Our target was a PEGA domain protein from Candidatus Brocadiales: MGDFGSIIQDSSKIQEETITVEIISNPLGANIEVNNDYIGKTPCTVSLPANYKGEFTRDTIVQALPVIGGQYSQQKSFIGGYDHDYIVNDVIPKRIFFDMNLQPVQPDINVDIDE

The starting nanobody, numbered sequentially along its chain, was: QVQLQESGGGLVQAGGSLRLSCAASGSSFKILEMGWYRQAPGKEREFVAGIMRSGVATYADSVKGRFTISRDNAKNTVYLQMNSLKPEDTAVYYCAVRVTPSGGLWLGSPSAYDYWGQGTQVTVSS

Predicted starting complex, target first:
């Protein structure tokens, strides 16, 4: 309990709330980056800034980098910090899982939608 | 319906540079995320770089420090500046975009892009 004593006055009020996210993978040991900042190897946790609704406060990319040959980087992108055009920010999940055995995104060339 | 037009591919010697462009047209919605993937003969398509509307970007390890992704939101165009090219970068490069808010279910899904381009060939000779 830091000595916010008082003081805390902080600053505080509008505090940067955070939500702790567990990050895990199969197999374990993938290197995790959030917006290009290294976090650690899975399993690991990261505390992310959240608004009062538990949503991301800025666009966030969580990337899992393989340590085993033949695997590919995996990533998840989350929308945050938007307040117009009816874009809805993503809620911060309690846990993110990466299957490092997945192949890269396959092309959706077989969806013949009208062009 | 979103159409993607890639350009800038070609033949270049190792150590050289290329700049790819991909312009998106026809979208009624903001383009939330844009990215580049590549596929070499006989290999799986792999992620190269991605950039969100705010400018937050990530890169595959194999290209960090050599490639730079950027976007021009007014033109709905994404760019990939490729420097210090190696023969291993030889591939068809695909542009991809995400436009749908309901796609915010990225959790657990590596396949997040709504539309893909036809690809542009990059060939790096030794």
């Amino acid at each position: 309990m830091g000595d916010f004593g008082s003081i805390i006055q902080d600053s505080s009020k509008i505090q940067e709330e955070t939500i702790t996210v567990e990050i895990i993978s199969n197999p374990l040991g993938a290197n995790i980056e959030v917006n290009n900042d290294y976090i650690g190897k899975t399993p690991c946790t990261v505390s992310l800034p959240a608004n009062y609704k538990g949503e991301f406060t800025r666009d966030t990319i969580v990337q899992a980098l393989p340590v085993i040959g033949g695997q590919y980087s995996q990533q998840k992108s989350f929308i945050g910090g938007y307040d117009h055009d009816y874009i809805v920010n993503d809620v911060i999940p309690k846990r993110i899982f990466f299957d490092m055995n997945l192949q890269p995104v396959q092309p959706d060339i077989n969806v013949d939608i009208d062009e | 319906q979103v159409q993607l037009q890639e350009s800038g591919g070609g033949l270049v010697q190792a150590g050289g540079s290329l700049r790819l462009s991909c312009a998106a047209s026809g979208s009624s919605f903001k383009i939330l995320e844009m990215g580049w993937y590549r596929q070499a003969p006989g290999k799986e398509r792999e992620f190269v770089a991605g950039i969100m509307r705010s400018g937050v970007a990530t890169y595959a390890d194999s290209v960090k420090g050599r490639f730079t992704i950027s976007r021009d939101n007014a033109k709905n165009t994404v760019y990939l500046q490729m420097n210090s090219l190696k023969p291993e970068d030889t591939a068809v490069y695909y542009c991809a975009v995400r436009v749908t808010p309901s796609g915010g279910l990225w959790l657990g899904s590596p396949s997040a892009y709504d539309y893909w381009g036809q690809g542009t060939q990059v060939t790096v000779s030794s």

Every structure and every effect on binding here was computed rather than measured.

We begin with two nanobody edits, Thr58 to Ile in CDR2 and Tyr115 to Arg in CDR3. Thr58 lay against the target's Ile61 and hydrogen-bonded to its Gln75, while Tyr115 had no lasting partner. Predicted binding was essentially unchanged, so the starting design remained our baseline. Ile58 met both target residues through packing alone, suggesting that the hydrogen bond was dispensable. Arg115 only brushed the target's Glu115.

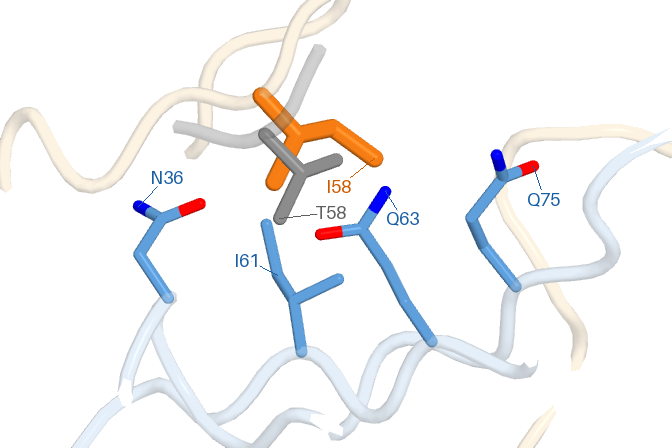
Thr58 to Ile near the target's Ile61 and Gln75, with the old side chain gray, the new one orange and target residues blue. These views use one predicted model apiece and draw its polar contacts as dashes; the text follows the consensus of the predictions, so the two can differ.

The next mutant changed that same Thr58 to Asp, and Gly108, a CDR3 residue grazing the target's Lys76, to Pro. The pair was predicted to impair binding severely. No reliable pose emerged. A charge beside the target's hydrophobic Ile61 may have been costly, or proline may have constrained the loop.

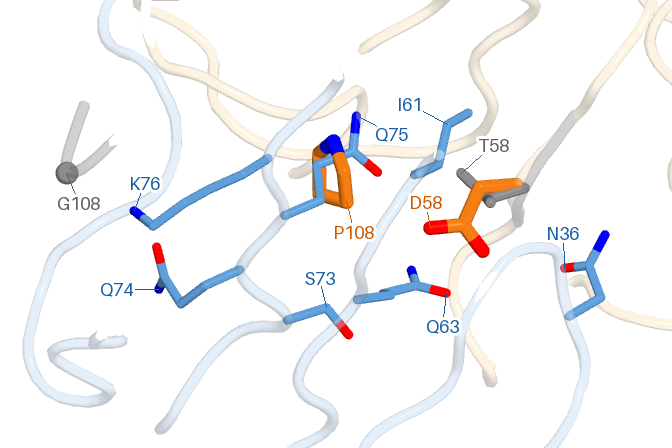
Thr58 to Asp and Gly108 to Pro, overlaid on the earlier pose near the target's Ile61, Gln75 and Lys76.

Within CDR3, Leu105 to Gly came with Trp106 to Pro. The leucine had no stable contact, and the tryptophan skimmed the target's Lys76. This mutant was expected to enhance affinity and became the baseline. The pose shifted, with Gly105 lightly touching the target's Gln75, Lys76 and Ser77, and Pro106 still skimming Lys76. Shedding two bulky, little-used side chains perhaps let the loop settle differently.

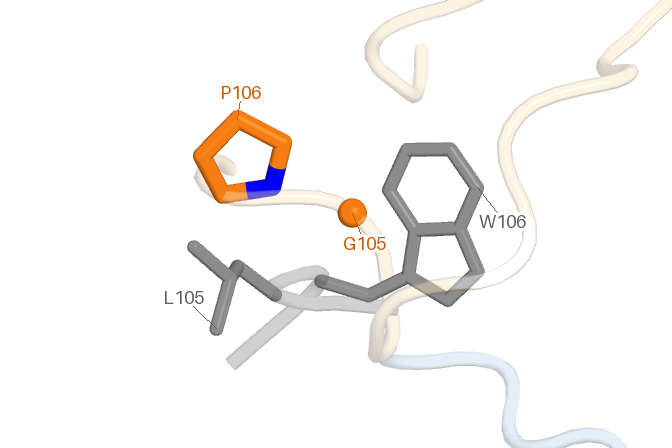
Leu105 to Gly and Trp106 to Pro, with the old binder overlaid on the new pose.

Then came Lys30 to Ser in CDR1 and Val99 to Thr in CDR3. Lys30 rested on the target's Ile87, and Val99 had no regular partner. The edits were computed to be unfavorable and were dropped. In a shifted pose, Ser30 only grazed the target's Tyr86 and Ile87, and Thr99 stayed unengaged. Serine was possibly too short to replace the packing of lysine's hydrocarbon stem.

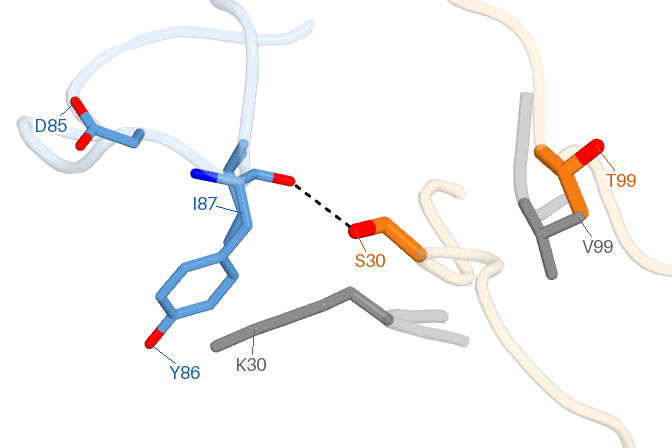
Lys30 to Ser and Val99 to Thr, with the target's Asp85, Tyr86 and Ile87.

Another mutant combined Met52 to Phe in CDR2 with Ser111 to Leu in CDR3. Met52 nestled among the target's Asp59, Ile61, Ser77 and Ile79, whereas Ser111 made no consistent contact. A large loss of affinity was predicted, and the baseline stood. The complex had no dependable pose. A rigid ring may not fit where flexible methionine did, although Leu111 could have contributed.

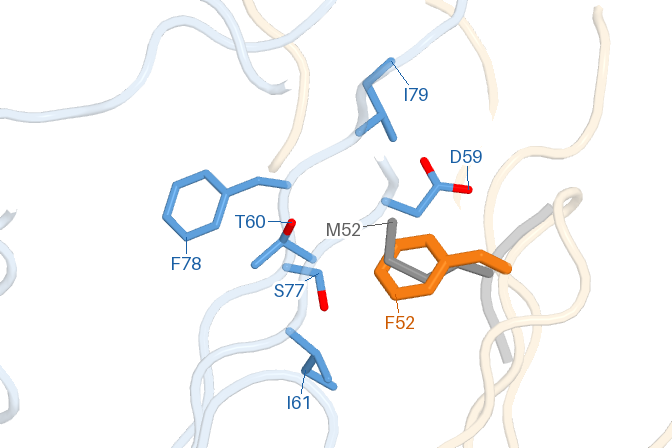
Met52 to Phe among the target's Asp59, Ile61, Ser77 and Ile79.

In CDR2, Arg53 to Lys accompanied Ala57 to Pro. Arg53 leaned on the target's Tyr82, and the backbone of Ala57 hydrogen-bonded to its Asn36. These edits were expected to reduce affinity sharply and were not kept. Lys53 preserved the tyrosine contact, but Pro57 lost its partner. That makes proline, with its restricted backbone and missing amide hydrogen, the likelier cause.

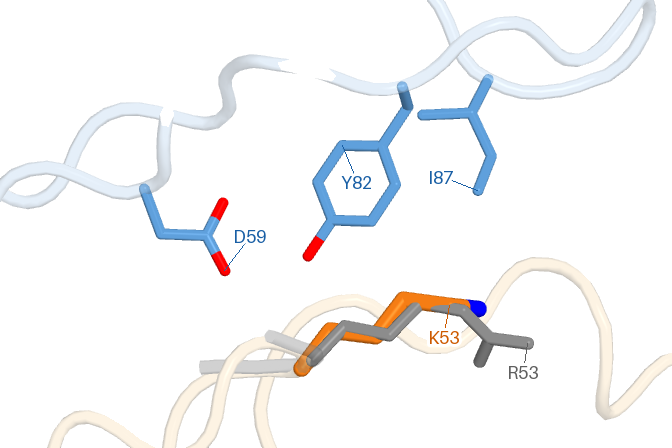
Arg53 to Lys beside the target's Asp59, Tyr82 and Ile87.

Met52 to Tyr was paired with Gly108 to Pro. The methionine occupied its site by the target's Ile61 and Ile79, and the glycine now brushed Gln75. The combination was computed to be highly unfavorable and was set aside. It gave no trustworthy pose. Both an aromatic at 52 and proline at 108 had already accompanied such a result, so either could have been responsible.

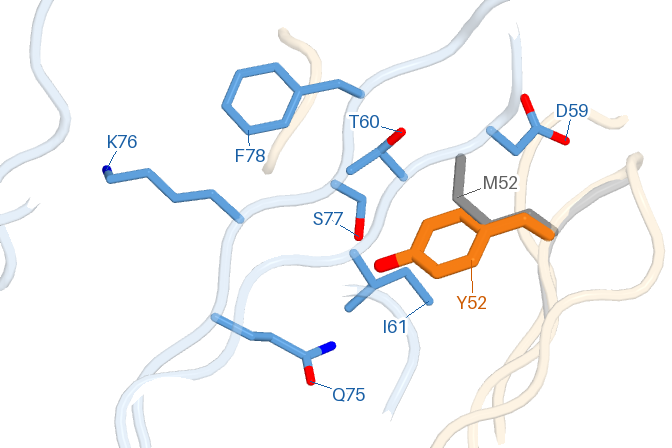
Met52 to Tyr and Gly108 to Pro, overlaid on the earlier pose near the target's Ile61, Gln75 and Ser77.

Next we had Thr58 to Ala with Pro106 to Ile. Thr58 now packed against the target's Ile61 and Gln63, and Pro106 just reached its Lys76. Binding was predicted to improve, giving us a new baseline. Ala58 kept the Ile61 contact, while Ile106 had no steady partner. As the pose moved, the nanobody's Glu46 met the target's Tyr72, Tyr59 formed a backbone hydrogen bond to Gln63, and Lys64 formed a salt bridge with the target's Glu33. The benefit may have come from this reseating.

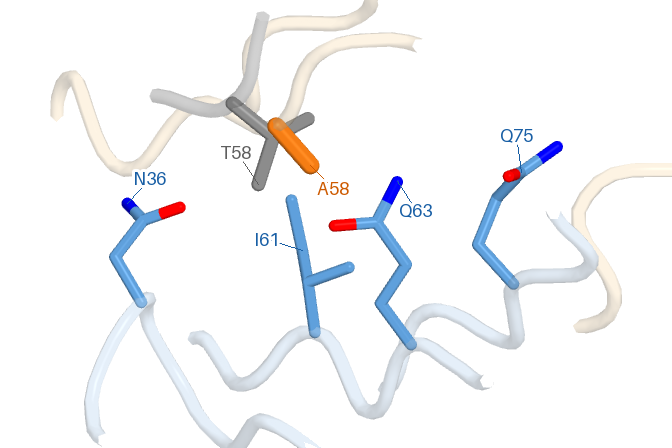
Thr58 to Ala near the target's Asn36, Ile61, Gln63 and Gln75.

The following mutant changed the nanobody's own Glu33, in CDR1, to Thr, and Pro110, in CDR3, to Gln. Glu33 hydrogen-bonded to the target's Ser77, and Pro110 lightly touched Lys76 and Ser77. The pair was expected to reduce affinity, so the baseline held. Thr33 merely grazed Ser77, and Gln110 grazed Lys76. The hydrogen bond was gone, but losing proline's hold on the loop's shape could also explain the result.

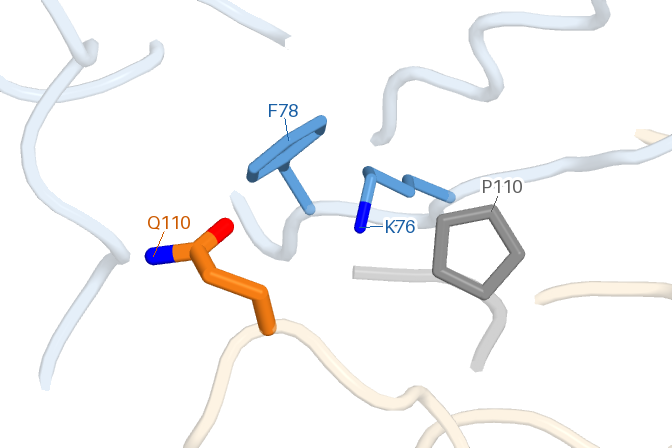
Pro110 to Gln near the target's Lys76 and Phe78, with the old binder overlaid on the new pose.

Met52 to His arrived with Thr100 to Phe in CDR3. Met52's site now also included the target's Phe78, while Thr100 skimmed its Tyr86 and Ile87. This mutant was predicted to impair binding greatly and was discarded. No credible pose was found. Every ring tried at 52 had fared this way, suggesting a need for a flexible side chain, though each came with a second edit.

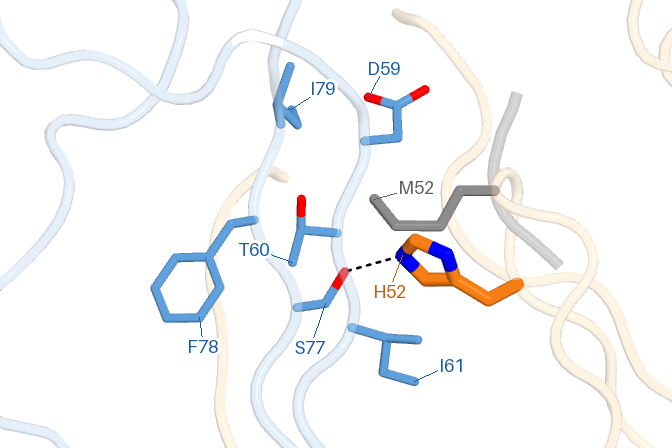
Met52 to His among the target's Asp59, Ile61, Ser77, Phe78 and Ile79.

Now take the nanobody's Glu33 to Ile, together with Gly108 to Lys. Glu33 had its hydrogen bond to the target's Ser77, and Gly108 faintly contacted Asp90. The edits were computed to be favorable, and both entered the baseline. Ile33 had no stable partner, so that bond was apparently expendable. Lys108 hydrogen-bonded to the backbone of the target's Ser73 and lay along Gln75, plausibly using both its amine and its long stem. The pose shifted, trading several framework contacts for a hydrogen bond from the nanobody's Asp61 to Ser73 and for packing of Phe29 and Pro101 on the target's Tyr86.

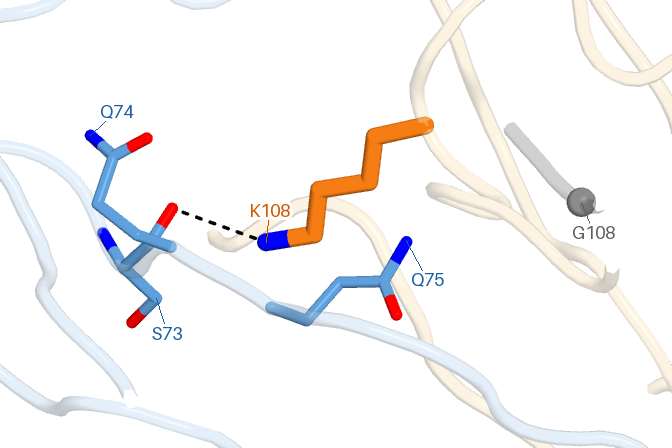
Gly108 to Lys beside the target's Ser73, Gln74 and Gln75, with the old binder overlaid on the new pose.

Ala57 to Gly was then combined with Pro101 to Asp. Ala57 by now only brushed the target's Asn36 and Ile61. Pro101, in CDR3, packed against its Tyr86 and Ile87 and shared a backbone hydrogen bond with Val88. Affinity was expected to fall steeply, and neither edit was kept. Gly57 grazed Ile61. Asp101 still reached Ile87 and Val88, but in the altered pose Tyr86 lost its contacts with nanobody positions 29, 30 and 101. A carboxylate probably suited this hydrophobic patch poorly.

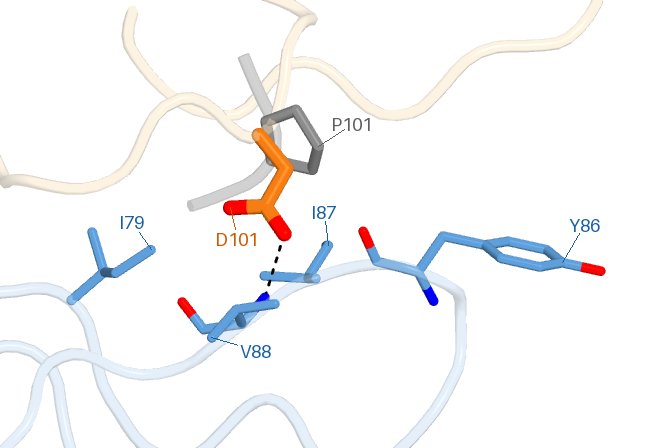
Pro101 to Asp near the target's Ile79, Tyr86, Ile87 and Val88.

Phe29 to Leu, in CDR1, came with Pro101 to Ala. Both original residues rested on the target's Tyr86, with Pro101 also holding Ile87 and Val88. The mutant was computed to be strongly unfavorable, leaving the baseline in place. Leu29 lost contact, and Ala101 retained only Ile87. Even an uncharged replacement thus lost the backbone bond, hinting that proline's shape mattered alongside ring packing on the tyrosine.

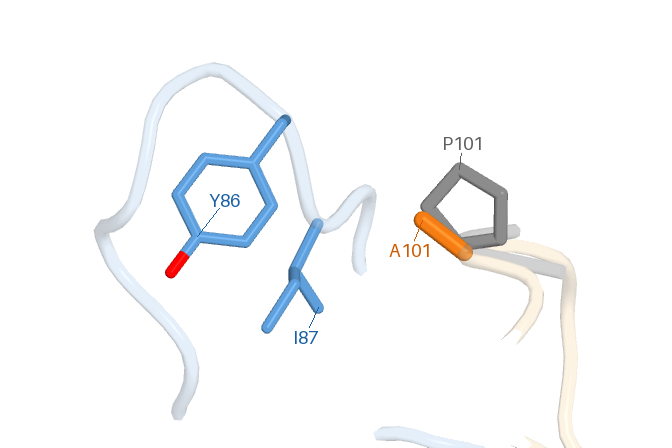
Pro101 to Ala beside the target's Tyr86 and Ile87.

Elsewhere in CDR3, Ser102 to Val joined Pro110 to Tyr. Ser102 sat against the target's Val88, and Pro110 now skimmed its Asp108. Together they were predicted to impair binding and were left behind. Val102 gave up Val88 and only brushed Asp90, while Tyr110 grazed the target's Val105 and Asp108. The lost packing, or again the lost proline, may account for this.

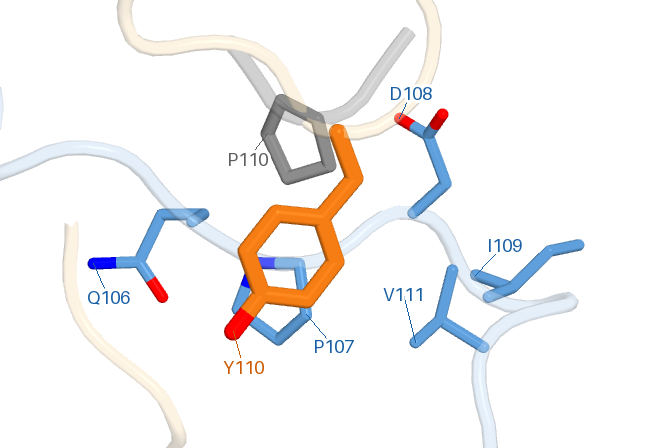
Pro110 to Tyr near the target's Gln106, Pro107 and Asp108.

Arg53 to Glu was tried with Gly103 to His in CDR3. Arg53 lay on the target's Tyr82, and Gly103 lightly touched its Ile79, Val88 and Asp90. The pair was expected to reduce affinity substantially and was not adopted. Glu53 kept the tyrosine contact and added a hydrogen bond, but brought negative charge near the target's Asp59. His103 hydrogen-bonded to Asp90, while Pro101 and Ser102 lost their hold on the target's Ile87 and Val88. Repulsion and loop displacement likely outweighed the new bonds.

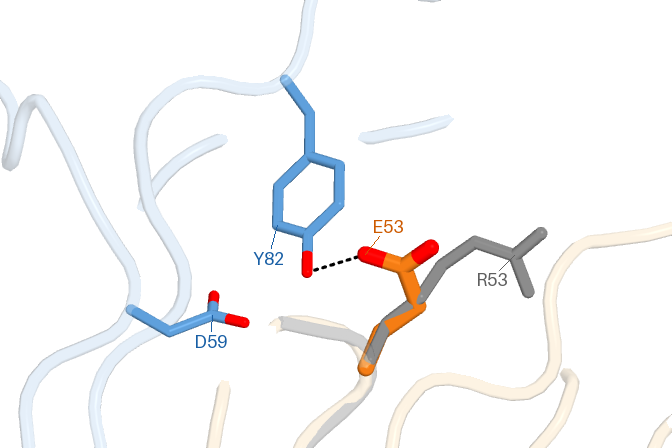
Arg53 to Glu beside the target's Asp59 and Tyr82.

The best design overall carried Glu33 to Ile, Thr58 to Ala, Leu105 to Gly, Trp106 to Ile and Gly108 to Lys. It had a confidently modelled interface and was predicted to bind far better than the start: QVQLQESGGGLVQAGGSLRLSCAASGSSFKILIMGWYRQAPGKEREFVAGIMRSGVAAYADSVKGRFTISRDNAKNTVYLQMNSLKPEDTAVYYCAVRVTPSGGGILKSPSAYDYWGQGTQVTVSS

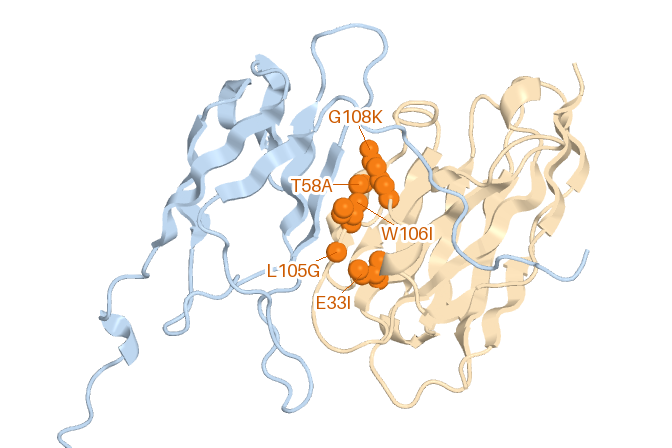
The final complex, with the target pale blue, the binder pale orange and side chains differing from the start as orange spheres.

So what did this target want? Edits always came in pairs, so individual preferences remain inferences. In CDR2, the predictions favored flexible Met52 against the target's Ile61 and Ile79, Ser54 hydrogen-bonding to its Asp59, and a positive, long side chain at 53 on its Tyr82. An uncharged residue at 58 suited Ile61. The target's hydrophobic stretch from Tyr86 to Val88 was best served by aromatic Phe29, long Lys30, hydrophobic Leu32, rigid Pro101 and small Ser102.

Along the target's Ser73 to Ser77, the predictions favored Gly105 for backbone hydrogen bonds, aliphatic Ile106 and Leu107 for packing, and Lys108 and the framework's Asp61 for bonding to Ser73. They argued against rings at nanobody position 52, acids at 53, 58 or 101, proline at 57 or 108, glycine at 57, bulk at 103, and replacing the prolines at 101 and 110.